# Reading a nanobody interface on a WYL domain, one variant at a time

The target is a WYL domain-containing protein from Actinomycetes, and the sequence shown may be one domain of it. WYL domains are often found in bacterial transcription regulators.

Target sequence: MRDIASTGWRVHARVTVLAPAETVIARINPAVGVVEAIDADSCALLTGADALETIAIYLSMLMMDFRVDSPPELVDHIRTLARRYTEALPPDEV

The binder is a nanobody, a single antibody domain that meets its target mainly through three loops, CDR1, CDR2 and CDR3. Residues are numbered sequentially along each chain shown, not by an antibody scheme.

Starting binder: QVQLVESGGGSVQAGGSLRLSCAASGNIDNIFVYGWFRQAPGKEREGVAALVTVFGSTYYADSVKGRFTVSLDNAKNTVYLQMNSLKPEDTALYYCAALDPNKFGYVLDVGIYSYWGQGTQVTVSA

The two are predicted to dock like this:
Amino acid sequence: MRDIASTGWRVHARVTVLAPAETVIARINPAVGVVEAIDADSCALLTGADALETIAIYLSMLMMDFRVDSPPELVDHIRTLARRYTEALPPDEV
Amino acid sequence: QVQLVESGGGSVQAGGSLRLSCAASGNIDNIFVYGWFRQAPGKEREGVAALVTVFGSTYYADSVKGRFTVSLDNAKNTVYLQMNSLKPEDTALYYCAALDPNKFGYVLDVGIYSYWGQGTQVTVSA
Repeated sequence: MRDIASTGWRVHARVTVLAPAETVIARINPAVGVVEAIDADSCALLTGADALETIAIYLSMLMMDFRVDSPPELVDHIRTLARRYTEALPPDEV
Repeated sequence: QVQLVESGGGSVQAGGSLRLSCAASGNIDNIFVYGWFRQAPGKEREGVAALVTVFGSTYYADSVKGRFTVSLDNAKNTVYLQMNSLKPEDTALYYCAALDPNKFGYVLDVGIYSYWGQGTQVTVSA
């Protein structure tokens, strides 16, 4: 009953994080992924999940600047999240 | 389960070339990364090269960059390590490995890999 039919990870992402690799490894624990330093201040995060939302959660936990390298669907998802966060703010005051 | 079987090891003079093969079988559809590791006598096992299957991205230890190339033949489920310009310090037992689905870390960290072959010996004489 609790056995779930095995499925592969439906979504994979490559993200450039503007922080040292060791910081990323310490901050998040995705179900699958690897990190490789690009230089002292940036690294590549390659990861996968069953949904874009799960990857976005990993990225939000970083608390660091990043750039999505792929896939385009993750870029679109993050754009939607940015709109939602902006709209959640209280109205501007004079 | 994943089974990994290495082949292609042997003896060669410095400056020579070898190509290692790693045939993967079993439940391999979800393997995210294949890695090559090596262990010289009296030393710890160290990362040599890795290939991230979905992206085709490759990563190399500094000591082998420009000399070694990792590749994957998806049709044969076989990972290769082309080793050129071999040096005596490349002498080691070479292992093929695959990433544990519940592990996260540096791509060449031995500790995130759970599936291992038995190894194939590479000996480079001066």

Every structure and every binding effect here was predicted by computer; nothing was measured.

In the starting model, CDR3 does much of the work. The binder's Phe104 sits among the target's Ile25, Ile28, Pro30, Gly33, Val34, Val35 and Leu45, a thoroughly greasy neighborhood. Next to it, Gly105 and Val107 each pair backbone to backbone with the target's Val35, while Tyr106 lies against Ala21 and Ile25 and hydrogen-bonds with Glu22. Pro101, also in CDR3, rests on the target's Trp9.

The other loops cover neighboring ground. In CDR1, Asn30 also touches Trp9, Phe32 reaches His12, Val32, Gly33, Leu46 and Thr47, and Val33 meets Val34. In CDR2, Val52 sits on Leu46, Val54 on His12, Phe55 on His12, Ala13, Arg14 and Leu46, and Tyr59 on Glu36.

Each variant below is compared with the baseline, the best design so far. A variant predicted to bind better becomes the new baseline, swaps and all; otherwise the baseline stands.

## S57D/F104Q

Is the S57D/F104Q variant a poorer binder of the target than the baseline? Yes, a far poorer one, by prediction. Ser57 in CDR2 only grazes the target's Leu46, but Phe104 in CDR3 fills the greasy patch formed by Ile25, Ile28, Pro30, Gly33, Val34, Val35 and Leu45. With aspartate and glutamine in place, the model no longer settles on a trustworthy way of docking. A likely reason is that glutamine's polar side chain suits those hydrophobic neighbors poorly, though the two swaps were not tested apart.

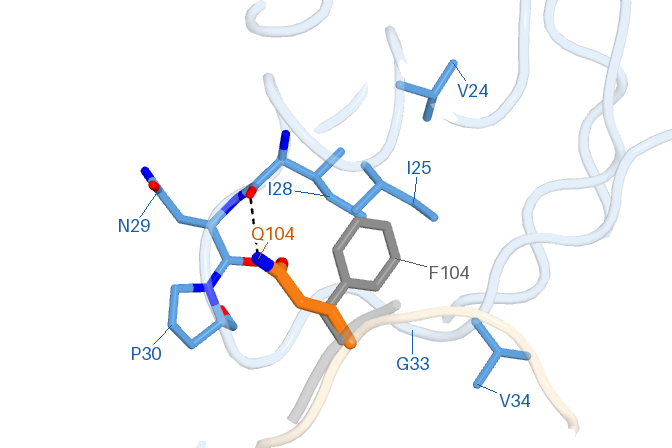
F104Q beside the target's Val24, Ile25, Ile28, Asn29, Pro30, Gly33 and Val34, with the old side chain in gray, the new one in orange and the target's residues in blue. Dashes in these pictures mark polar contacts in a single prediction; the discussion ignores those that don't recur across predictions.

## N102Y/V107R

What happens to affinity for the target when N102Y and V107R are introduced into the binder? Affinity is predicted to fall, and by a lot. Both positions are in CDR3. Asn102 has only a glancing contact with the target's Ala31, whereas Val107 lies against Val34 and Glu36 and pairs with Val35 through its backbone. The variant yields no docked arrangement that can be trusted, so any new contacts are unknown. Arginine's charge could in principle attract Glu36, but its long side chain may simply be too big for a place that held valine.

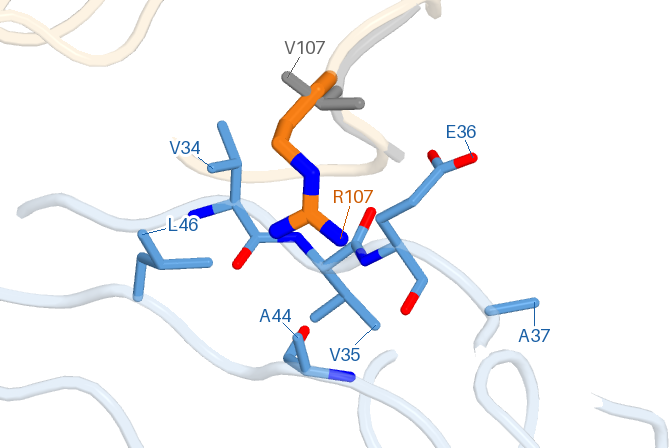
V107R, laid onto the earlier design's pose, near the target's Val34, Val35, Glu36, Ala37, Ala44 and Leu46.

## F55P/I112H

Would the F55P/I112H variant be a gain or a loss for binding? Seemingly a loss, and a large one in the predictions. Phe55 in CDR2 spreads over the target's His12, Ala13, Arg14 and Leu46; Ile112, late in CDR3, just brushes Val34. After the swaps the predicted complex loses its definition. Proline offers much less side chain than phenylalanine, which probably leaves that CDR2 contact underfilled. The histidine may matter too, and nothing here separates them.

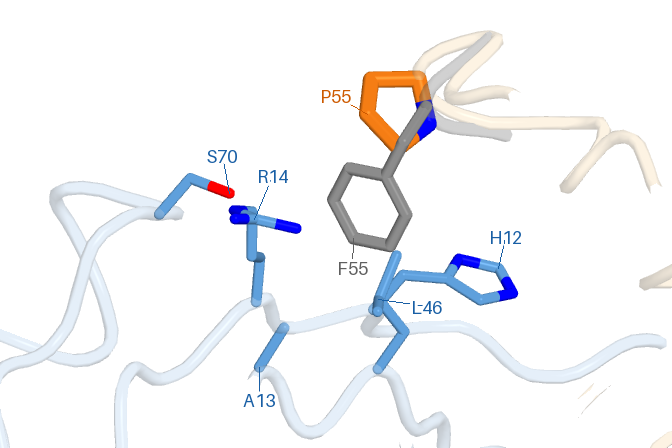
F55P, laid onto the earlier design's pose, near the target's His12, Ala13, Arg14, Leu46 and Ser70.

## K103E/F104Y

Is K103E/F104Y expected to increase the affinity of the binder for the target? No; a large decrease is expected. Lys103 in CDR3 has slight contact with the target's Ala31, Val32 and Gly33, and its neighbor Phe104 is the residue buried among Ile25, Ile28, Pro30 and the strand residues beyond. The first swap reverses a charge, and the second adds a hydroxyl to an aromatic ring. Together they leave the model without a dependable pose. Tyrosine keeps the ring, so the added polarity in a greasy setting is one plausible culprit.

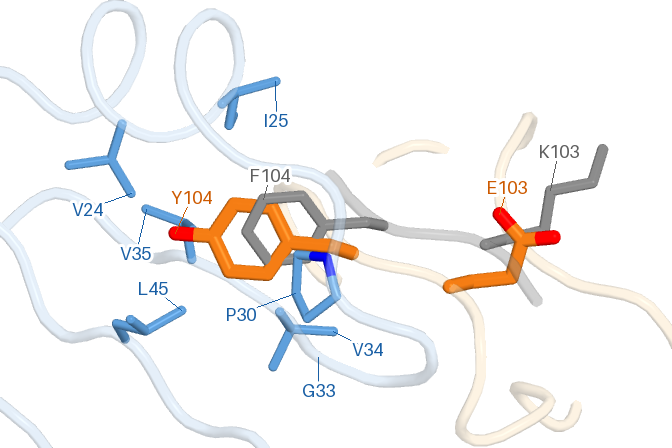
K103E and F104Y, laid onto the earlier design's pose, near the target's Val24, Ile25, Pro30, Gly33, Val34, Val35 and Leu45.

## N102S/V107L

Assume N102S and V107L were introduced. Is binding to the target predicted to drop? Yes, predicted to drop steeply. Asn102 starts with its light touch on the target's Ala31, and Val107 with its contacts to Val34 and Glu36 plus the backbone pairing with Val35. Both swaps look mild on paper, yet the docking prediction becomes unreliable. Leucine is as greasy as valine but larger, so size may be the trouble at 107; the serine at 102 cannot be ruled out.

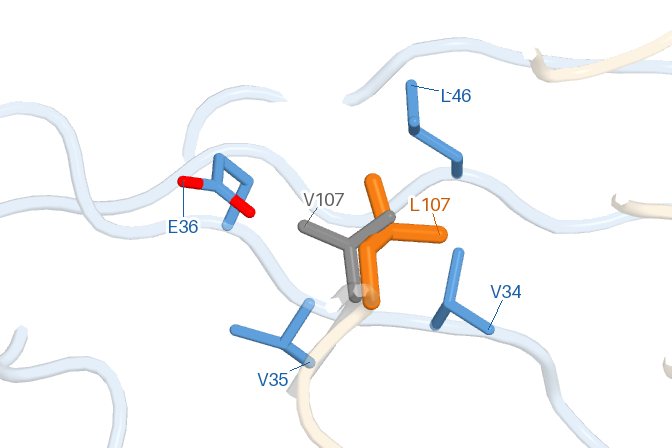
V107L near the target's Val34, Val35, Glu36 and Leu46.

## P101W/Y106N

Is the P101W/Y106N variant a poorer binder than the baseline? Yes, much poorer, according to the model. In CDR3, Pro101 rests on the target's Trp9, while Tyr106 lies on Ala21 and Ile25 and hydrogen-bonds with Glu22, both to its backbone and to its side chain. The variant has no pose worth reading in detail. Asparagine lacks tyrosine's aromatic ring and probably cannot cover the same surface, while tryptophan puts far more bulk at 101. Either change could be responsible.

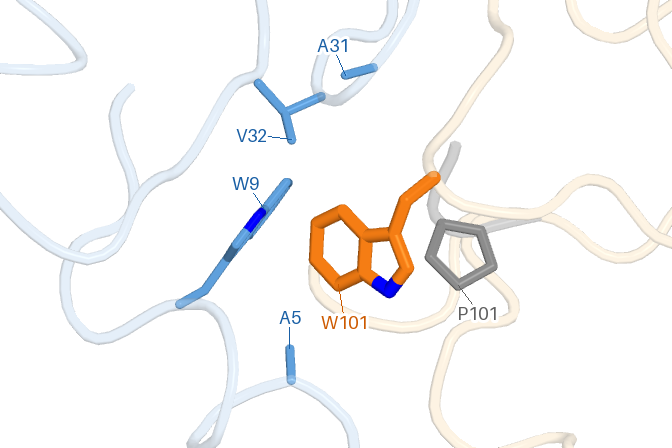
P101W near the target's Ala5, Trp9, Ala31 and Val32.

## L99T/V107S

What happens to affinity when L99T and V107S go in together? Affinity is predicted to rise, a plain improvement, so both swaps are carried forward. Leu99 in CDR3 had only faint contact with the target's Val32, Gly33 and Val34, and Thr99 has no steady contact at all. Ser107 is more interesting: it still touches Val34, gives up the backbone pairing with Val35, and now hydrogen-bonds to Glu36 through both its backbone and its side chain.

There are costs in CDR1, where Phe32 loses His12 and Val33 loses Val34. A small polar residue beside an acidic one is a sensible match, and that may be what outweighs them.

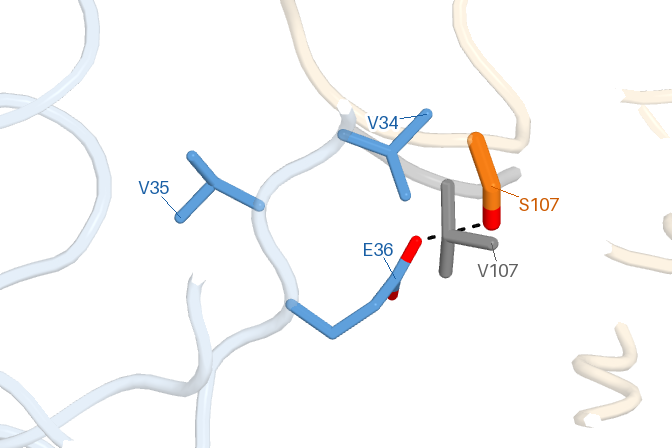
V107S near the target's Val34, Val35 and Glu36.

## Y34H/I112T

Would Y34H/I112T be a gain or a loss for binding, in this view of things? Seemingly a loss: the variant is predicted to bind worse than the new baseline, though not drastically. Tyr34 in CDR1 barely meets the target's Arg2, and His34 has no lasting contact. Thr112 in CDR3 makes only light contact with Gly33 and Val34, much as Ile112 did with Val34. Phe32 even regains His12. These contacts do not explain the loss.

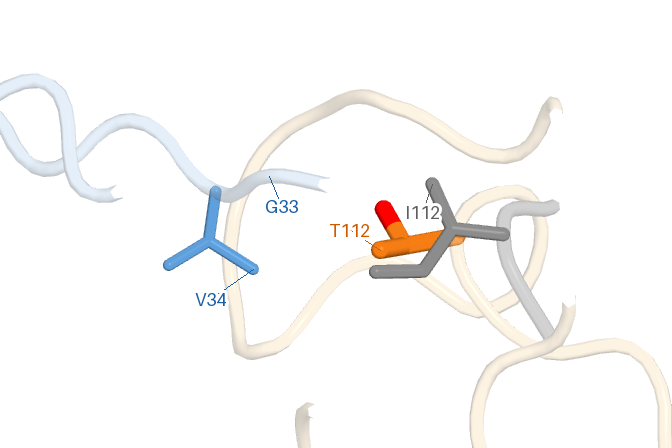
I112T near the target's Gly33 and Val34.

## N30P/F55L

Is N30P/F55L expected to increase the affinity of the binder for the target? Yes, a plain increase is expected, and the pair joins the baseline. In CDR1, Asn30 lay against the target's Trp9; Pro30 instead hydrogen-bonds to Trp9 through its backbone. In CDR2, Phe55 covered His12, Ala13 and Leu46, and the smaller Leu55 keeps His12 and Leu46. Phe32 also recovers its contact with His12. Leucine is still hydrophobic, which may be enough at 55, but the gain belongs to the pair until the swaps are tested singly.

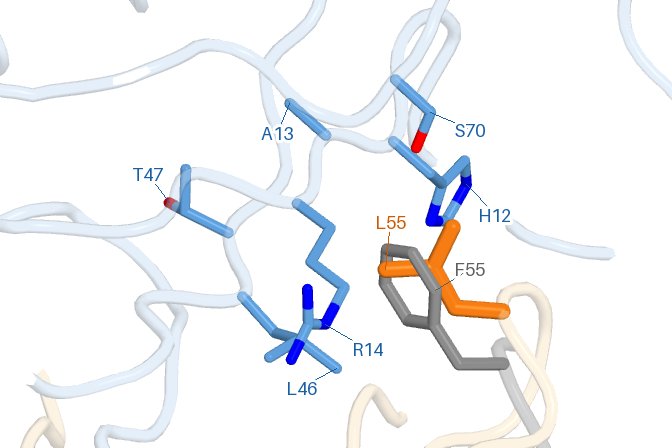
F55L near the target's His12, Ala13, Arg14, Leu46, Thr47 and Ser70.

## P30L/L55P

Assume P30L and L55P were introduced. Is binding to the target predicted to drop? Yes, sharply. Leu30 loses the backbone hydrogen bond to the target's Trp9 and merely skims that residue. Pro55 has no steady contact, where Leu55 had touched His12 and Leu46. Proline's compact side chain probably cannot stand in for leucine's at 55. Both positions lose something here, so the blame is shared.

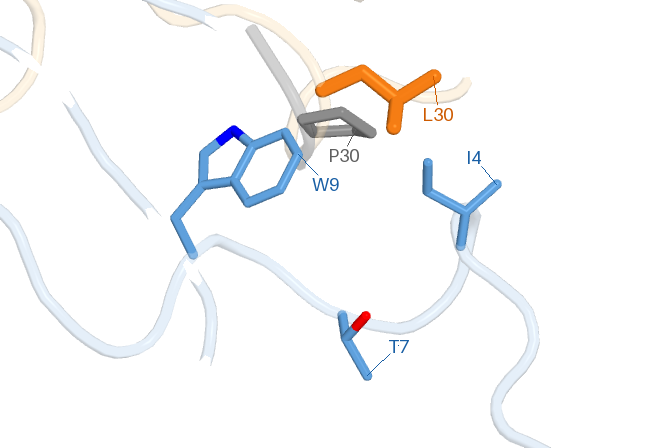
P30L near the target's Ile4, Thr7 and Trp9.

## V54R/Y59F

Is the V54R/Y59F variant a poorer binder of the target than the baseline? Yes, a far poorer one in the predictions. Both positions are in CDR2. In the baseline, Val54 touches the target's Thr7 and His12, and Tyr59 lies against Glu36. In the variant the binder docks differently: Arg54 meets Val34 and forms a salt bridge with Glu36, while Phe59 moves onto Gly8, Trp9 and Arg10. Opposite charges attract, so the salt bridge looks appealing on its own. The new contacts do not account for the result, beyond showing that the original arrangement is gone.

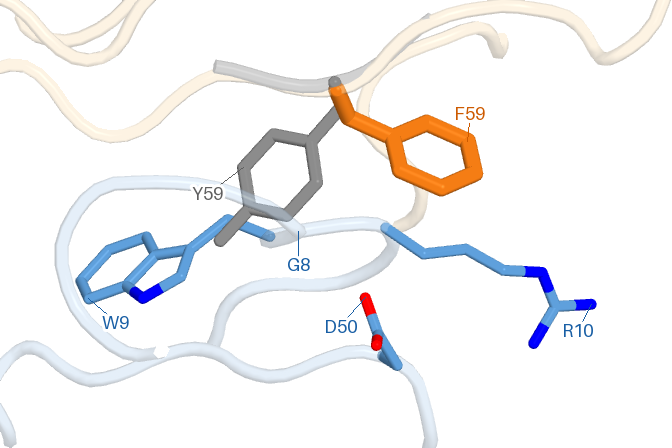
Y59F near the target's Gly8, Trp9, Arg10 and Asp50, with the old binder laid onto the new pose.

## V52I/N102D

What happens to affinity when V52I and N102D are introduced into the binder? Affinity is predicted to fall heavily. Val52 in CDR2 sits on the target's Leu46, and Asn102 in CDR3, which now pairs backbone to backbone with Ala31, becomes a charged aspartate. No reliable pose emerges from the variant. Isoleucine is only slightly larger than valine, so the new negative charge may be the more disruptive change, but that remains a guess.

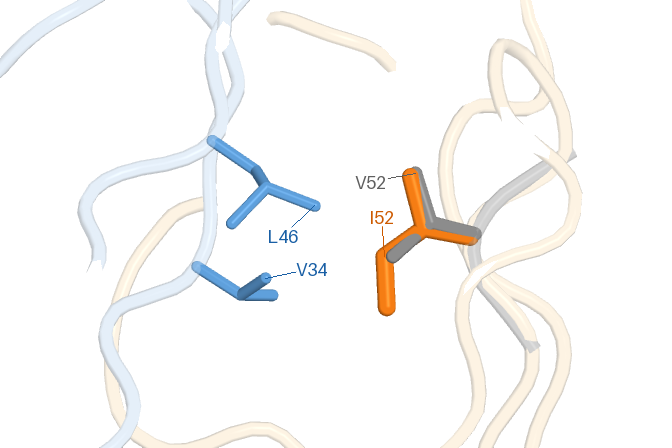
V52I, laid onto the earlier design's pose, near the target's Val34 and Leu46.

## L55A/P101Y

Does L55A/P101Y look like a gain or a loss for binding? Seemingly a loss, and the predicted drop is large. Leu55 in CDR2 touches the target's His12 and Leu46, and alanine has little side chain with which to do so. Pro101 in CDR3 rests on Trp9, and tyrosine there is much bulkier. The model cannot place this variant with any assurance. One swap takes volume away and the other adds it, and either could plausibly upset the fit.

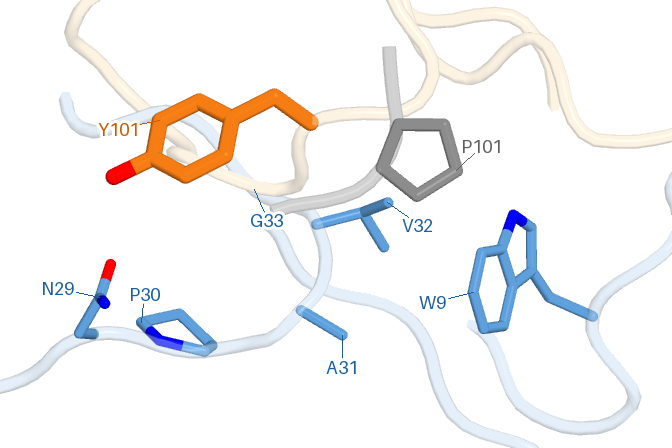
P101Y, laid onto the earlier design's pose, near the target's Trp9, Asn29, Pro30, Ala31, Val32 and Gly33.

## P30F/F32S

Is P30F/F32S expected to increase the affinity of the binder for the target? No; a large decrease is expected. Both swaps fall in CDR1. Pro30 contributes its backbone hydrogen bond to the target's Trp9, and Phe32 reaches His12, Val32, Gly33, Leu46 and Thr47. The variant's docking is left unresolved. Serine is small and polar, so it probably cannot replace the broad aromatic surface of Phe32, and a phenylalanine two residues away does not make up for it.

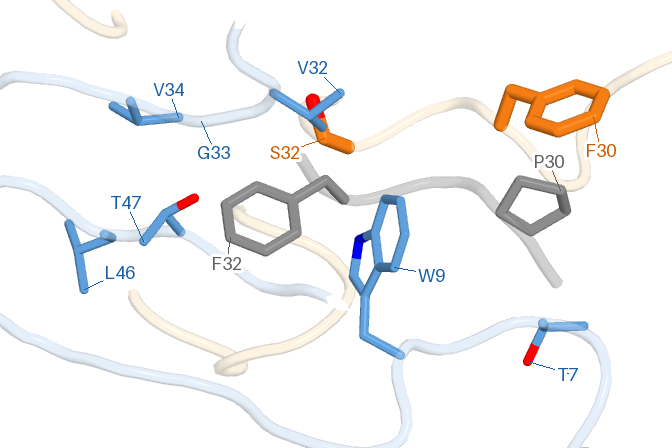
P30F and F32S near the target's Thr7, Trp9, Val32, Gly33, Val34, Leu46 and Thr47.

## F32K/L55E

Assume F32K and L55E were introduced. Is binding to the target predicted to drop? Yes, and severely. Phe32 in CDR1 and Leu55 in CDR2 both touch the target's His12 and Leu46, and Phe32 extends to Val32, Gly33 and Thr47 as well. Lysine and glutamate put charges where two hydrophobic side chains had been, and the predicted pose does not hold together. Charge is a poor match for a largely greasy contact, which probably explains much of the loss, though not which swap does more harm.

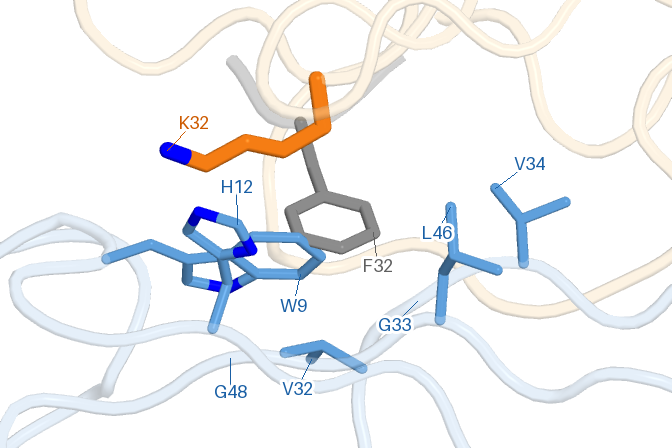
F32K near the target's Trp9, His12, Val32, Gly33, Val34, Leu46 and Gly48.

## F104Y/S107F

Is the F104Y/S107F variant a poorer binder than the baseline? Yes, far poorer, as modelled. Phe104 again gives up its place among the target's Ile25, Ile28, Pro30, Gly33, Val34, Val35 and Leu45 to a tyrosine. Ser107, which touches Val34 and hydrogen-bonds to Glu36, becomes a phenylalanine. The outcome is another complex without a believable pose. Phenylalanine is large and has no polar group to offer Glu36, so the second swap may hurt as much as the first.

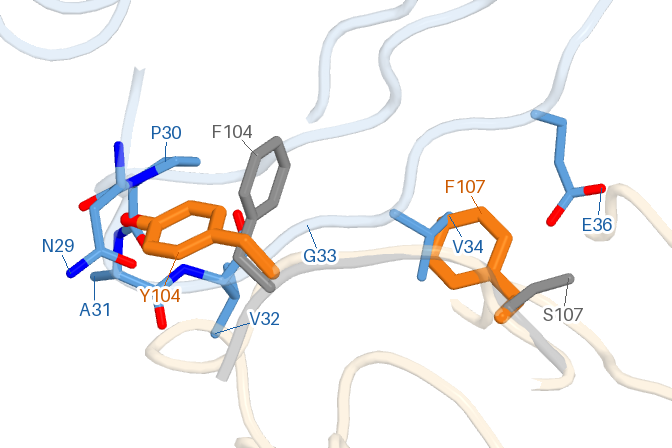
F104Y and S107F, laid onto the earlier design's pose, near the target's Asn29, Pro30, Ala31, Val32, Gly33, Val34 and Glu36.

## T99L/P101A

What happens to affinity for the target when T99L and P101A are introduced? Affinity is predicted to rise, a plain gain, and both swaps are kept. In CDR3, Thr99 had no steady contact, while Leu99, the residue found there at the start, now lies against the target's Val32. Ala101 still touches Trp9, as Pro101 did, and neighboring Asp100 gains a backbone hydrogen bond to Trp9. Phe104 loses Val34 but keeps its other partners. Leucine meeting valine is a comfortable hydrophobic match and may contribute, though the two swaps were only seen together.

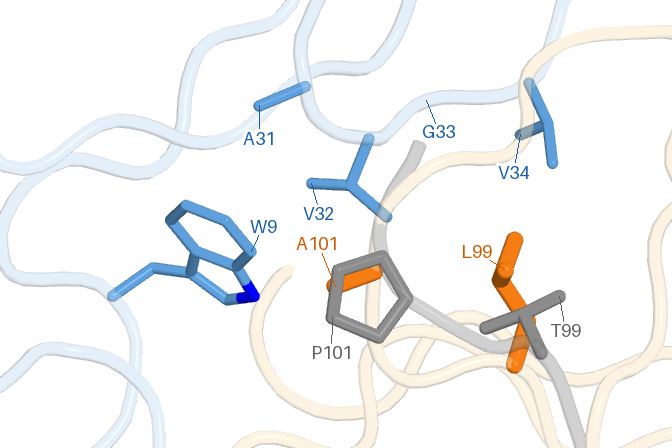
T99L and P101A near the target's Trp9, Ala31, Val32, Gly33 and Val34.

## The design that comes out on top

That last variant is the best of the series. It differs from the starting binder by N30P, F55L, P101A and V107S, with Leu99 restored. It is predicted to bind far better than the start, and its modelled interface is confident, though whether it truly binds is unknown.

Final binder: QVQLVESGGGSVQAGGSLRLSCAASGNIDPIFVYGWFRQAPGKEREGVAALVTVLGSTYYADSVKGRFTVSLDNAKNTVYLQMNSLKPEDTALYYCAALDANKFGYSLDVGIYSYWGQGTQVTVSA

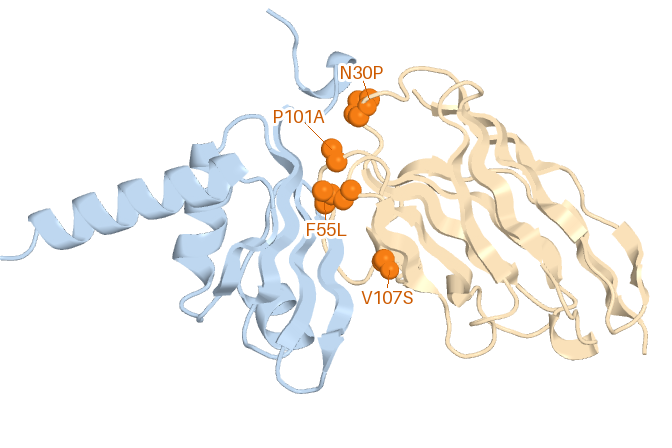
The whole final complex, with the target in pale blue, the binder in pale orange, and the side chains that differ from the start as orange spheres.

## What this target wants from a binder

The predictions favor a greasy core with a few well-placed polar contacts around it. At 104, keep phenylalanine for the pocket around the target's Ile25, Ile28, Pro30 and Leu45: glutamine and tyrosine both came with large predicted losses, always alongside another swap. At 32, phenylalanine is again the safer choice over serine or lysine. At 55, a mid-sized hydrophobic residue such as leucine looks best; proline, alanine and glutamate all appeared in losing pairs.

Near Glu36, position 107 seems to want something small and polar. Serine sits in the improved designs, while arginine, leucine and phenylalanine accompanied losses. Against Trp9, the predictions favor proline at 30 and a small residue at 101, where alanine did well and tryptophan and tyrosine did not. Leucine at 99 can add contact with Val32.

Asn102 and Tyr106 are best left alone, since every swap tried there came with a large predicted loss, as did the single swaps tried at Val52, Val54, Tyr59 and Lys103. Above all, avoid placing charge or extra bulk in the hydrophobic contacts, and do not count on one attractive new salt bridge to rescue a disturbed pose. Because the swaps came in pairs, each of these lessons is a lean, not a proof.